Shaping a minibinder against a Campylobacter NifU family protein

A phenylalanine in the loop at the N-terminus was the most distinctive residue of the site on this target, a NifU family protein from an unclassified Campylobacter, or possibly one domain of it. Around that aromatic ring lay a mixture of hydrophobic, polar and acidic side chains. The binder was a helical miniprotein of 86 residues. Every structure described here, and every effect on binding, was a computational prediction rather than a measurement.

Target sequence: MMIFSDEELIEPCLNVLKSKLHILHNDGGDLEFLGVKNGVVYIKLLGACHGCAAANTTLKLGLERALKEQIDSNISLINLEGGKEAFEKL

Starting binder sequence: SSSAEFRAKMKELKKEFKEAQKKGKAAMIKVLKEAVKVAEGFNKAGKLSKKQARTLEKMKAQLKAAEAGDPVPPGMFEHMFDMLQQ

A model of the two together, with the target as the first chain:
């Protein structure tokens, strides 16, 4: 059962993701926050590891774990390669 | 004012919650129960805004889930302490 709406999840999830940006930046990467829909946090991974499937999977799982642990265990995270345009069509 | 007194108490309890994170789930739950007790007292006295009262209800629901076996999500509770201070 989701206690918090998608809108209520935005700021706390952003705070968690911002706390992890240094790890991404150290590897030459970055992320773009796209939004939250139905308890799913959407991002777009950018930079040096953009095309590396294994590194993207490991990073996505680490970011997802942080969100589940810090905010809500029902949250999941998706790297949406199509970015904002793809997010707006969801 | 009662608003300032409540915010000061919630700020203090947020600090205690952050320290309790180092000790584990049981310590965190103990601090959260005290925070709810304090907030309920102010709510009963008519001293909480509607937004603060709604946040208190969500905090109570999340605490109940944690007591039922779910993890305590520390980032969300910290955020709710901040919301109660607004």

In the starting model, binder helix 3 met the target's N-terminal end. Binder K58 lay against target I3, F4 and E8, forming a salt bridge with E8, and binder Q62 rested on I3. From a binder loop, P73 touched target I71. In binder helix 4, P74 leaned on target Q70, while G75 and M76 hydrogen-bonded to its backbone. M76 also contacted target F4, P12 and I71, H79 covered E11 and P12, and M80 met F4. Each variant was made from the best design so far, called the parent, and compared with it.

The first variant carried G75V, and it was predicted to bind far more tightly than the parent. Glycine, near the start of helix 4, had offered only hydrogen bonds to target Q70. Valine kept the backbone-to-backbone bond and added side-chain contact with target P12, V16 and Q70. The likely lesson was that a hydrophobic patch had been left uncovered, and a small branched side chain could fill it. This variant became the parent.

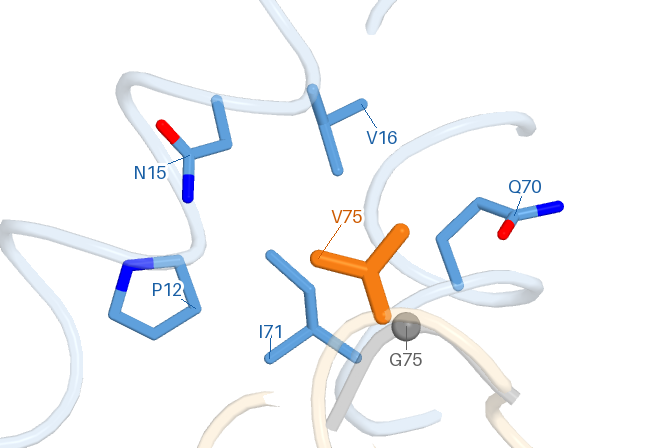
G75V beside target P12, V16, Q70 and I71, with the old side chain in gray, the new one in orange and target residues in blue. Throughout, dashed lines are the polar contacts of just the one model drawn; the description keeps to bonds found in a majority of the models.

With S2L, the binder was expected to hold the target about as well as before. Neither serine nor leucine at this position, in the binder's N-terminal loop, made lasting contact with the target, so the added hydrophobic surface had no evident partner. The parent was unchanged.

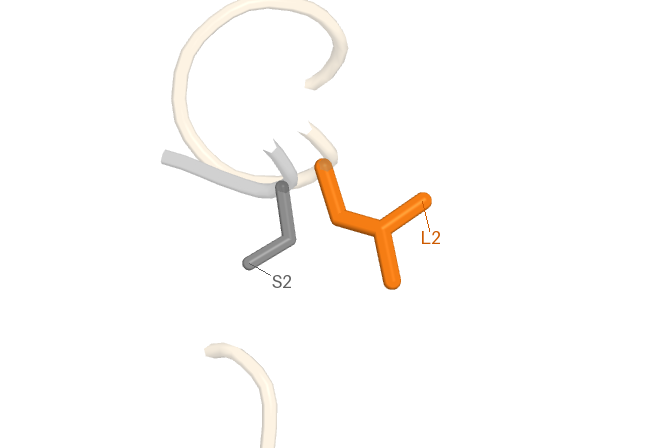
S2L, with no target residue near enough to be drawn.

When it came to E12A, predicted binding improved. This position in binder helix 1 did not engage the target before or after, so the contacts did not explain the gain. Alanine favors helices, and removing a negative charge might suit an acidic site, but both ideas were conjecture. E12A was carried forward.

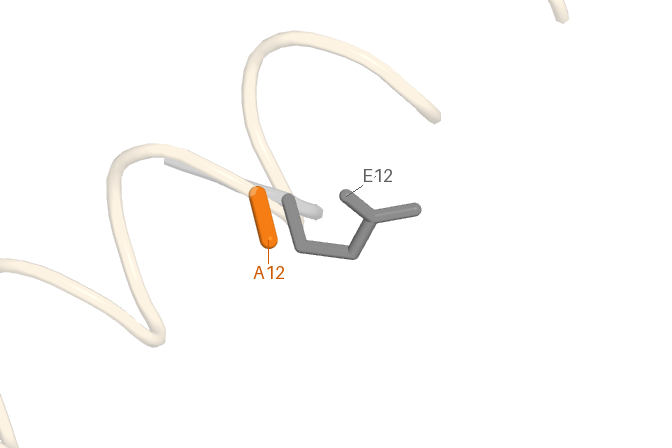
E12A, with no target residue within drawing range.

The calculations placed P73F above the parent. Proline in this binder loop had been touching target Q70 and I71. Phenylalanine kept both and extended to target D72 and S73, in the loop beyond them. A broad, flat ring plausibly covered more of that surface than the compact proline could. The P73F variant became the parent.

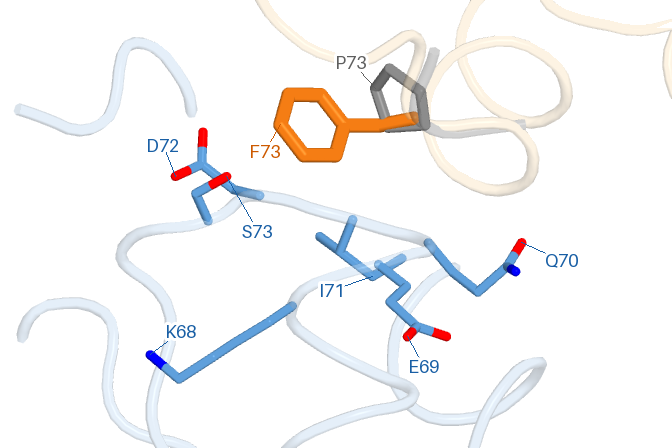
P73F and the target stretch from K68 to S73.

For K58S, the computed verdict was a much worse binder. In the parent, the lysine hydrogen-bonded to the backbone of target I3, lay along I3 and F4, and paired with E8. Serine retained only contact with F4, and binder M83, in helix 4, also lost touch with E8. Lysine combines a long hydrocarbon stem with a charged tip, and serine apparently could replace neither. The mutation was discarded.

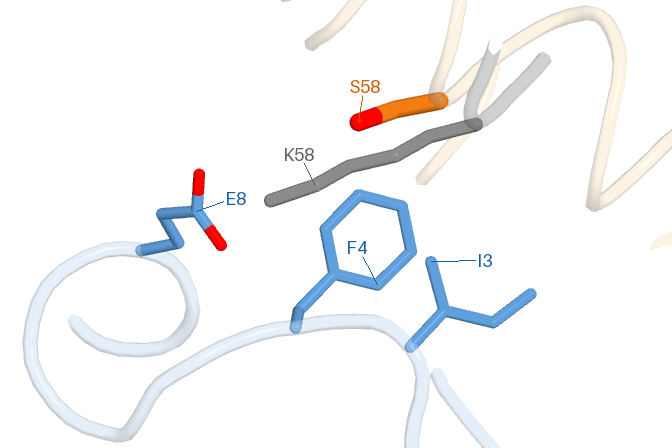
K58S with target I3, F4 and E8.

Next came K58E/P71A/F73M/M80F, predicted to be a far weaker binder than the parent. No reliable bound arrangement emerged, so its contacts could not be read. The mutations put a negative charge where lysine had paired with target E8, replaced a loop proline that grazed target S73, removed the ring at binder position 73, and enlarged a residue that met target F4. Charge repulsion was a reasonable suspect, but no single mutation could be blamed. The parent stayed.

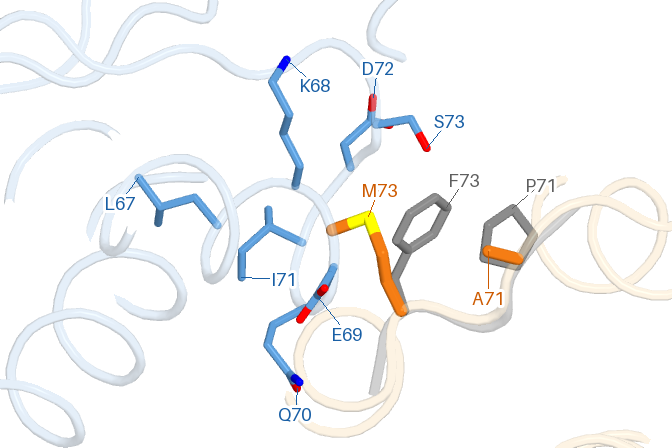
F73M and P71A, laid onto the parent's pose, with target residues L67 to S73.

With K58F alone, the binder was expected to grip the target much less well. Here too the model failed to settle on a convincing complex. Phenylalanine might seem a natural partner for target I3 and F4, but it could supply neither lysine's hydrogen bond nor its salt bridge. Hydrophobic bulk evidently was not enough, and K58 was retained.

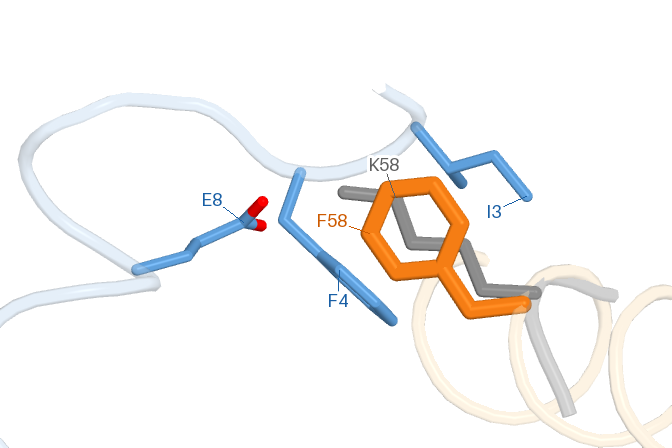
K58F with target I3, F4 and E8.

In the case of Q62E/F73H/V75A/M80A, predicted binding got worse. Binder E62 still lay against target I3 and F4, as glutamine had, but brought a negative charge close to target D72. H73 gave up contact with Q70 while gaining hydrogen bonds to target S73. A75 kept its bonds to Q70 but no longer reached P12, V16 or I71, and A80 only brushed F4. Elsewhere, binder K58 lost its bond to the I3 backbone, though it gained packing against E8 and binder A61 met I3. Repulsion and thinner hydrophobic packing probably outweighed the gains, but the effects could not be separated. The variant was dropped.

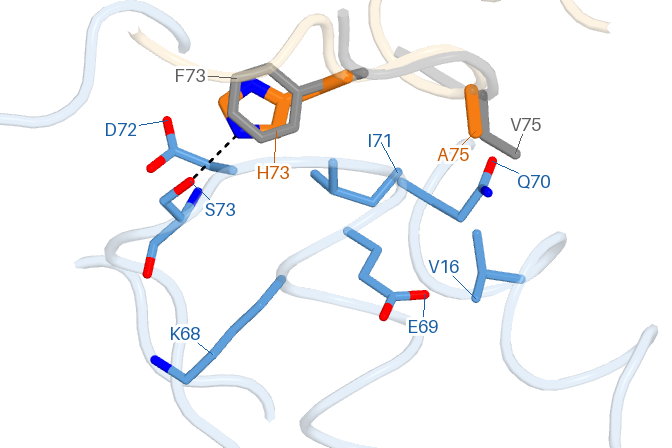
F73H and V75A with target V16 and residues K68 to S73.

The computed ranking put P71L/F73L/P74D/M83E far below the parent, and no trustworthy binding mode was found. Two binder prolines were gone, one of which had rested on target Q70, and so was the ring at position 73. The methionine that had contacted target E8 was now itself a glutamate. A looser loop or added negative charge could each have contributed. None of these mutations was kept.

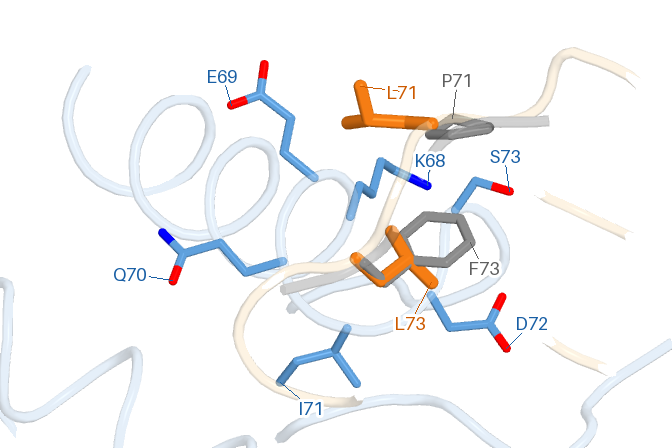
F73L and P71L with target residues K68 to S73.

The prediction for K58H/Q62M/F73E/V75R read: probably a much worse binder. The model gave no dependable placement on the target. Histidine is shorter than lysine and mostly uncharged, and methionine lacks glutamine's amide. Glutamate replaced a ring that had lain against target D72, and a long, charged arginine replaced the valine on the hydrophobic patch. Any of these might have been costly, and the parent stood.

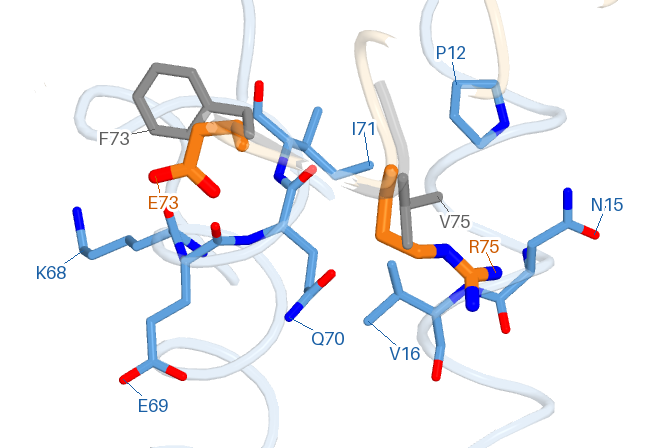
F73E and V75R, laid onto the parent's pose, with target P12, V16 and residues K68 to I71.

The variant with Q62N was modelled as a far looser binder than the parent. Asparagine has the same amide as glutamine on a chain one carbon shorter, and it only skimmed target I3 and F4, where glutamine had sat firmly. Binder K58 also lost its bond to the I3 backbone, and M83 its contact with E8. Reach seemed to matter at this helix 3 position, even with the chemistry conserved. Q62 was retained.

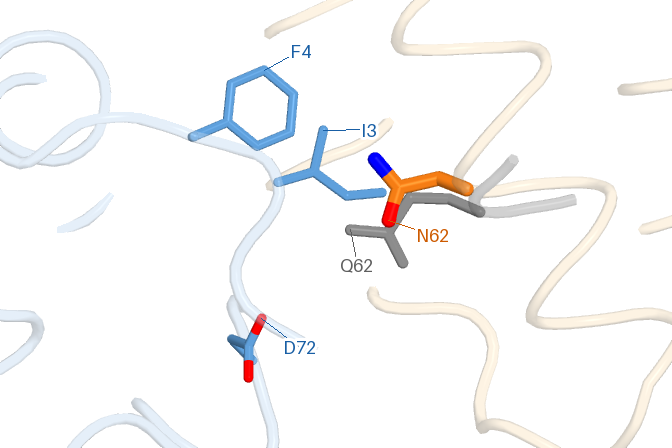
Q62N with target I3, F4 and D72.

With S2L/A61I/A65K/F73H, the binder was predicted to hold the target more tightly. L2 remained out of contact. In helix 3, where neither alanine had engaged the target, I61 now lay against target I3 and K65 lightly touched M1. H73 lost phenylalanine's contact with Q70 but kept I71, D72 and S73, and it added hydrogen bonds to target S73 and the backbones of K68 and E69. A ring with polar nitrogens plausibly suited the exposed backbone at this helix end. Still, F73H had also appeared in a losing combination, and only S2L had been tried alone, without effect, so the credit belonged to the set. All four mutations entered the new parent.

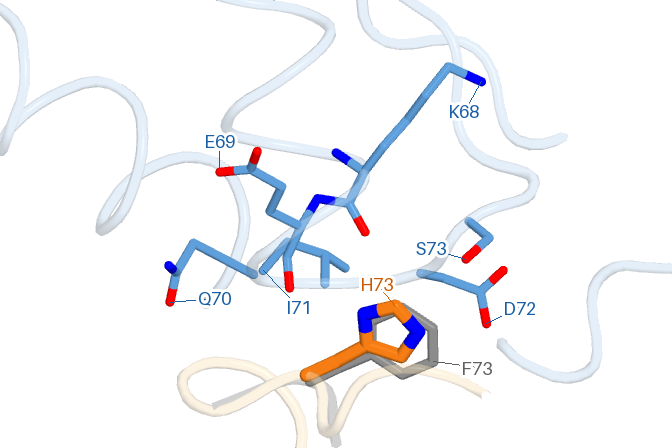
F73H with target residues K68 to S73.

When K58R was introduced, predicted binding declined. Arginine preserved the salt bridge with target E8 and the contacts with I3 and F4, but not the hydrogen bond to the I3 backbone. Binder M83 lost E8, while K65 gained a bond to the backbone of target M1. The loss was smaller than serine or phenylalanine had caused in the previous parent, suggesting that length and positive charge did part of the job and lysine's exact fit did the rest. Lysine stayed.

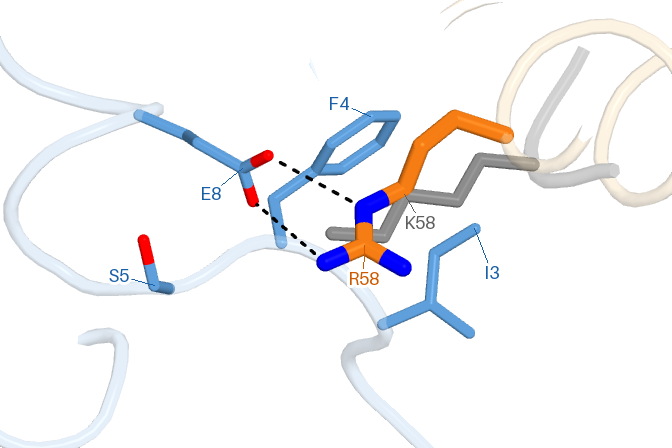
K58R with target I3, F4, S5 and E8.

The calculations ranked V75S below the parent. Serine kept the backbone bond to target Q70 and formed further hydrogen bonds with that residue, but gave up valine's contacts with P12, V16 and I71. As the glycine comparison had suggested, covering the hydrophobic patch seemed worth more than extra polar bonds. The mutation was not adopted.

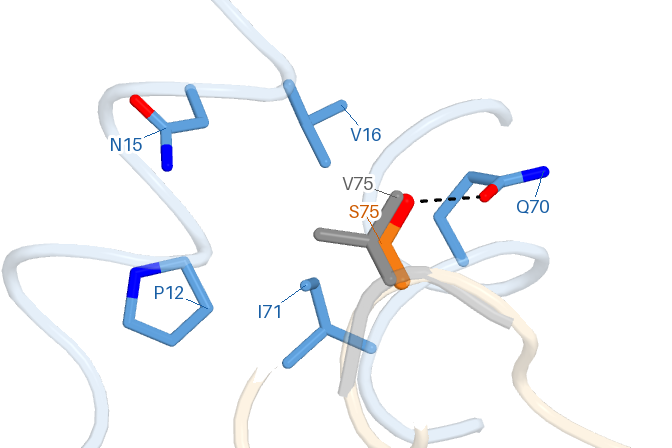
V75S with target P12, V16, Q70 and I71.

For M76F, the forecast was a much poorer binder, with no credible docked structure. The parent's methionine fitted among target F4, P12 and I71 while its backbone bonded to Q70. Methionine can bend to follow a recess, whereas a rigid ring may have been too wide for this one. M76 was kept.

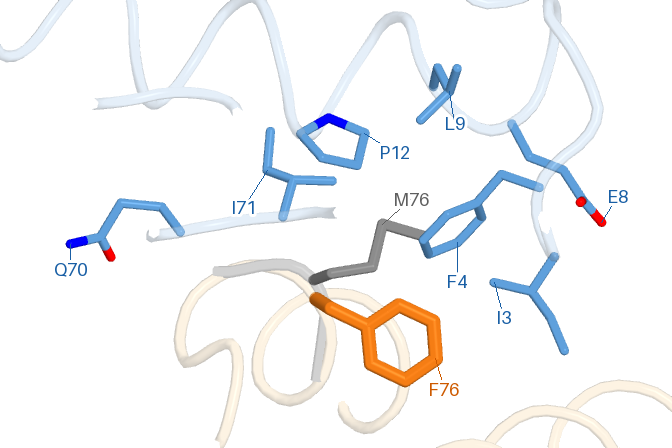
M76F among target F4, L9, P12, Q70 and I71.

The combination H73R/V75T/H79Y/M83Y was predicted to bind far more weakly than the parent. R73 lay along target E69 to D72 and kept the bond to the K68 backbone, but lost histidine's bonds to E69 and S73. T75 added a hydrogen bond to Q70 and lost P12. Y79 kept histidine's contacts with target E11 and P12 and added N15, while Y83 exchanged packing against E8 for a bond to its backbone. With gains and losses mixed, the contacts did not clearly account for so large a drop. The parent was unchanged.

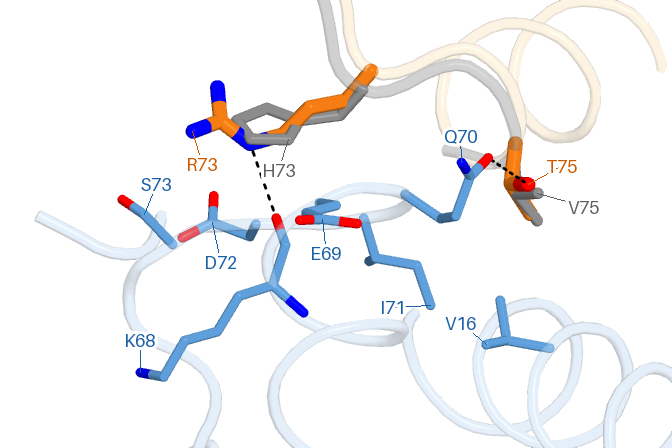
H73R and V75T with target V16 and residues K68 to S73.

With H73S, the binder was expected to bind much less avidly. Histidine's hydrogen bonds and its contacts with target I71, D72 and S73 gave way to a bond to the Q70 backbone. The damage spread to binder P74 and V75, which lost their hold on Q70, including V75's backbone bond. The ring thus appeared to help seat the start of helix 4, which a small polar side chain could not do. H73 was retained.

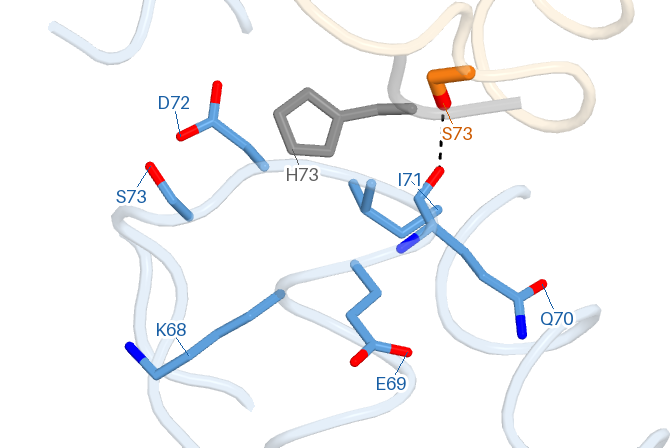
H73S with target residues K68 to S73.

The best design overall was therefore the one carrying S2L/E12A/A61I/A65K/P73H/G75V relative to the start. It was predicted to bind far better than the starting design, through a confidently modelled interface in which binder Q62 also hydrogen-bonded to target D72.

Final binder sequence: SLSAEFRAKMKALKKEFKEAQKKGKAAMIKVLKEAVKVAEGFNKAGKLSKKQARTLEKMKIQLKKAEAGDPVHPVMFEHMFDMLQQ

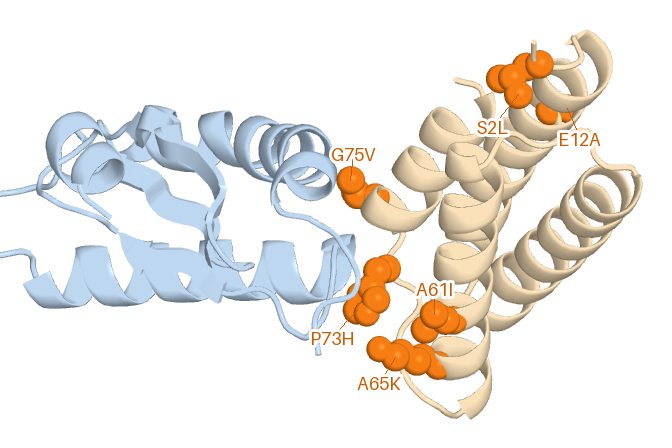
The final complex, with the target in pale blue, the binder in pale orange and the side chains that differ from the start as orange spheres.

Around target I3, F4 and E8, the predictions favored long side chains with both packing surface and a polar tip: lysine at binder position 58 and glutamine at 62. Isoleucine at 61 added contact with I3, though it was never tested alone. Over the hydrophobic surface formed by target F4, P12, V16 and I71, they favored valine at 75 and flexible methionine at 76, both with backbones bonded to Q70. Beside target K68 to S73, they favored a ring at position 73, either phenylalanine or, in the best design, hydrogen-bonding histidine. Binder P74, H79, M80 and M83 completed the interface, but were changed only in combinations, so their individual needs remained open.

The predictions argued against replacing K58, even with arginine, shortening Q62, placing serine at 73 or 75, or putting phenylalanine at 76. Less certainly, since the evidence came from combined mutations, they also disfavored new acidic side chains near target E8 and D72.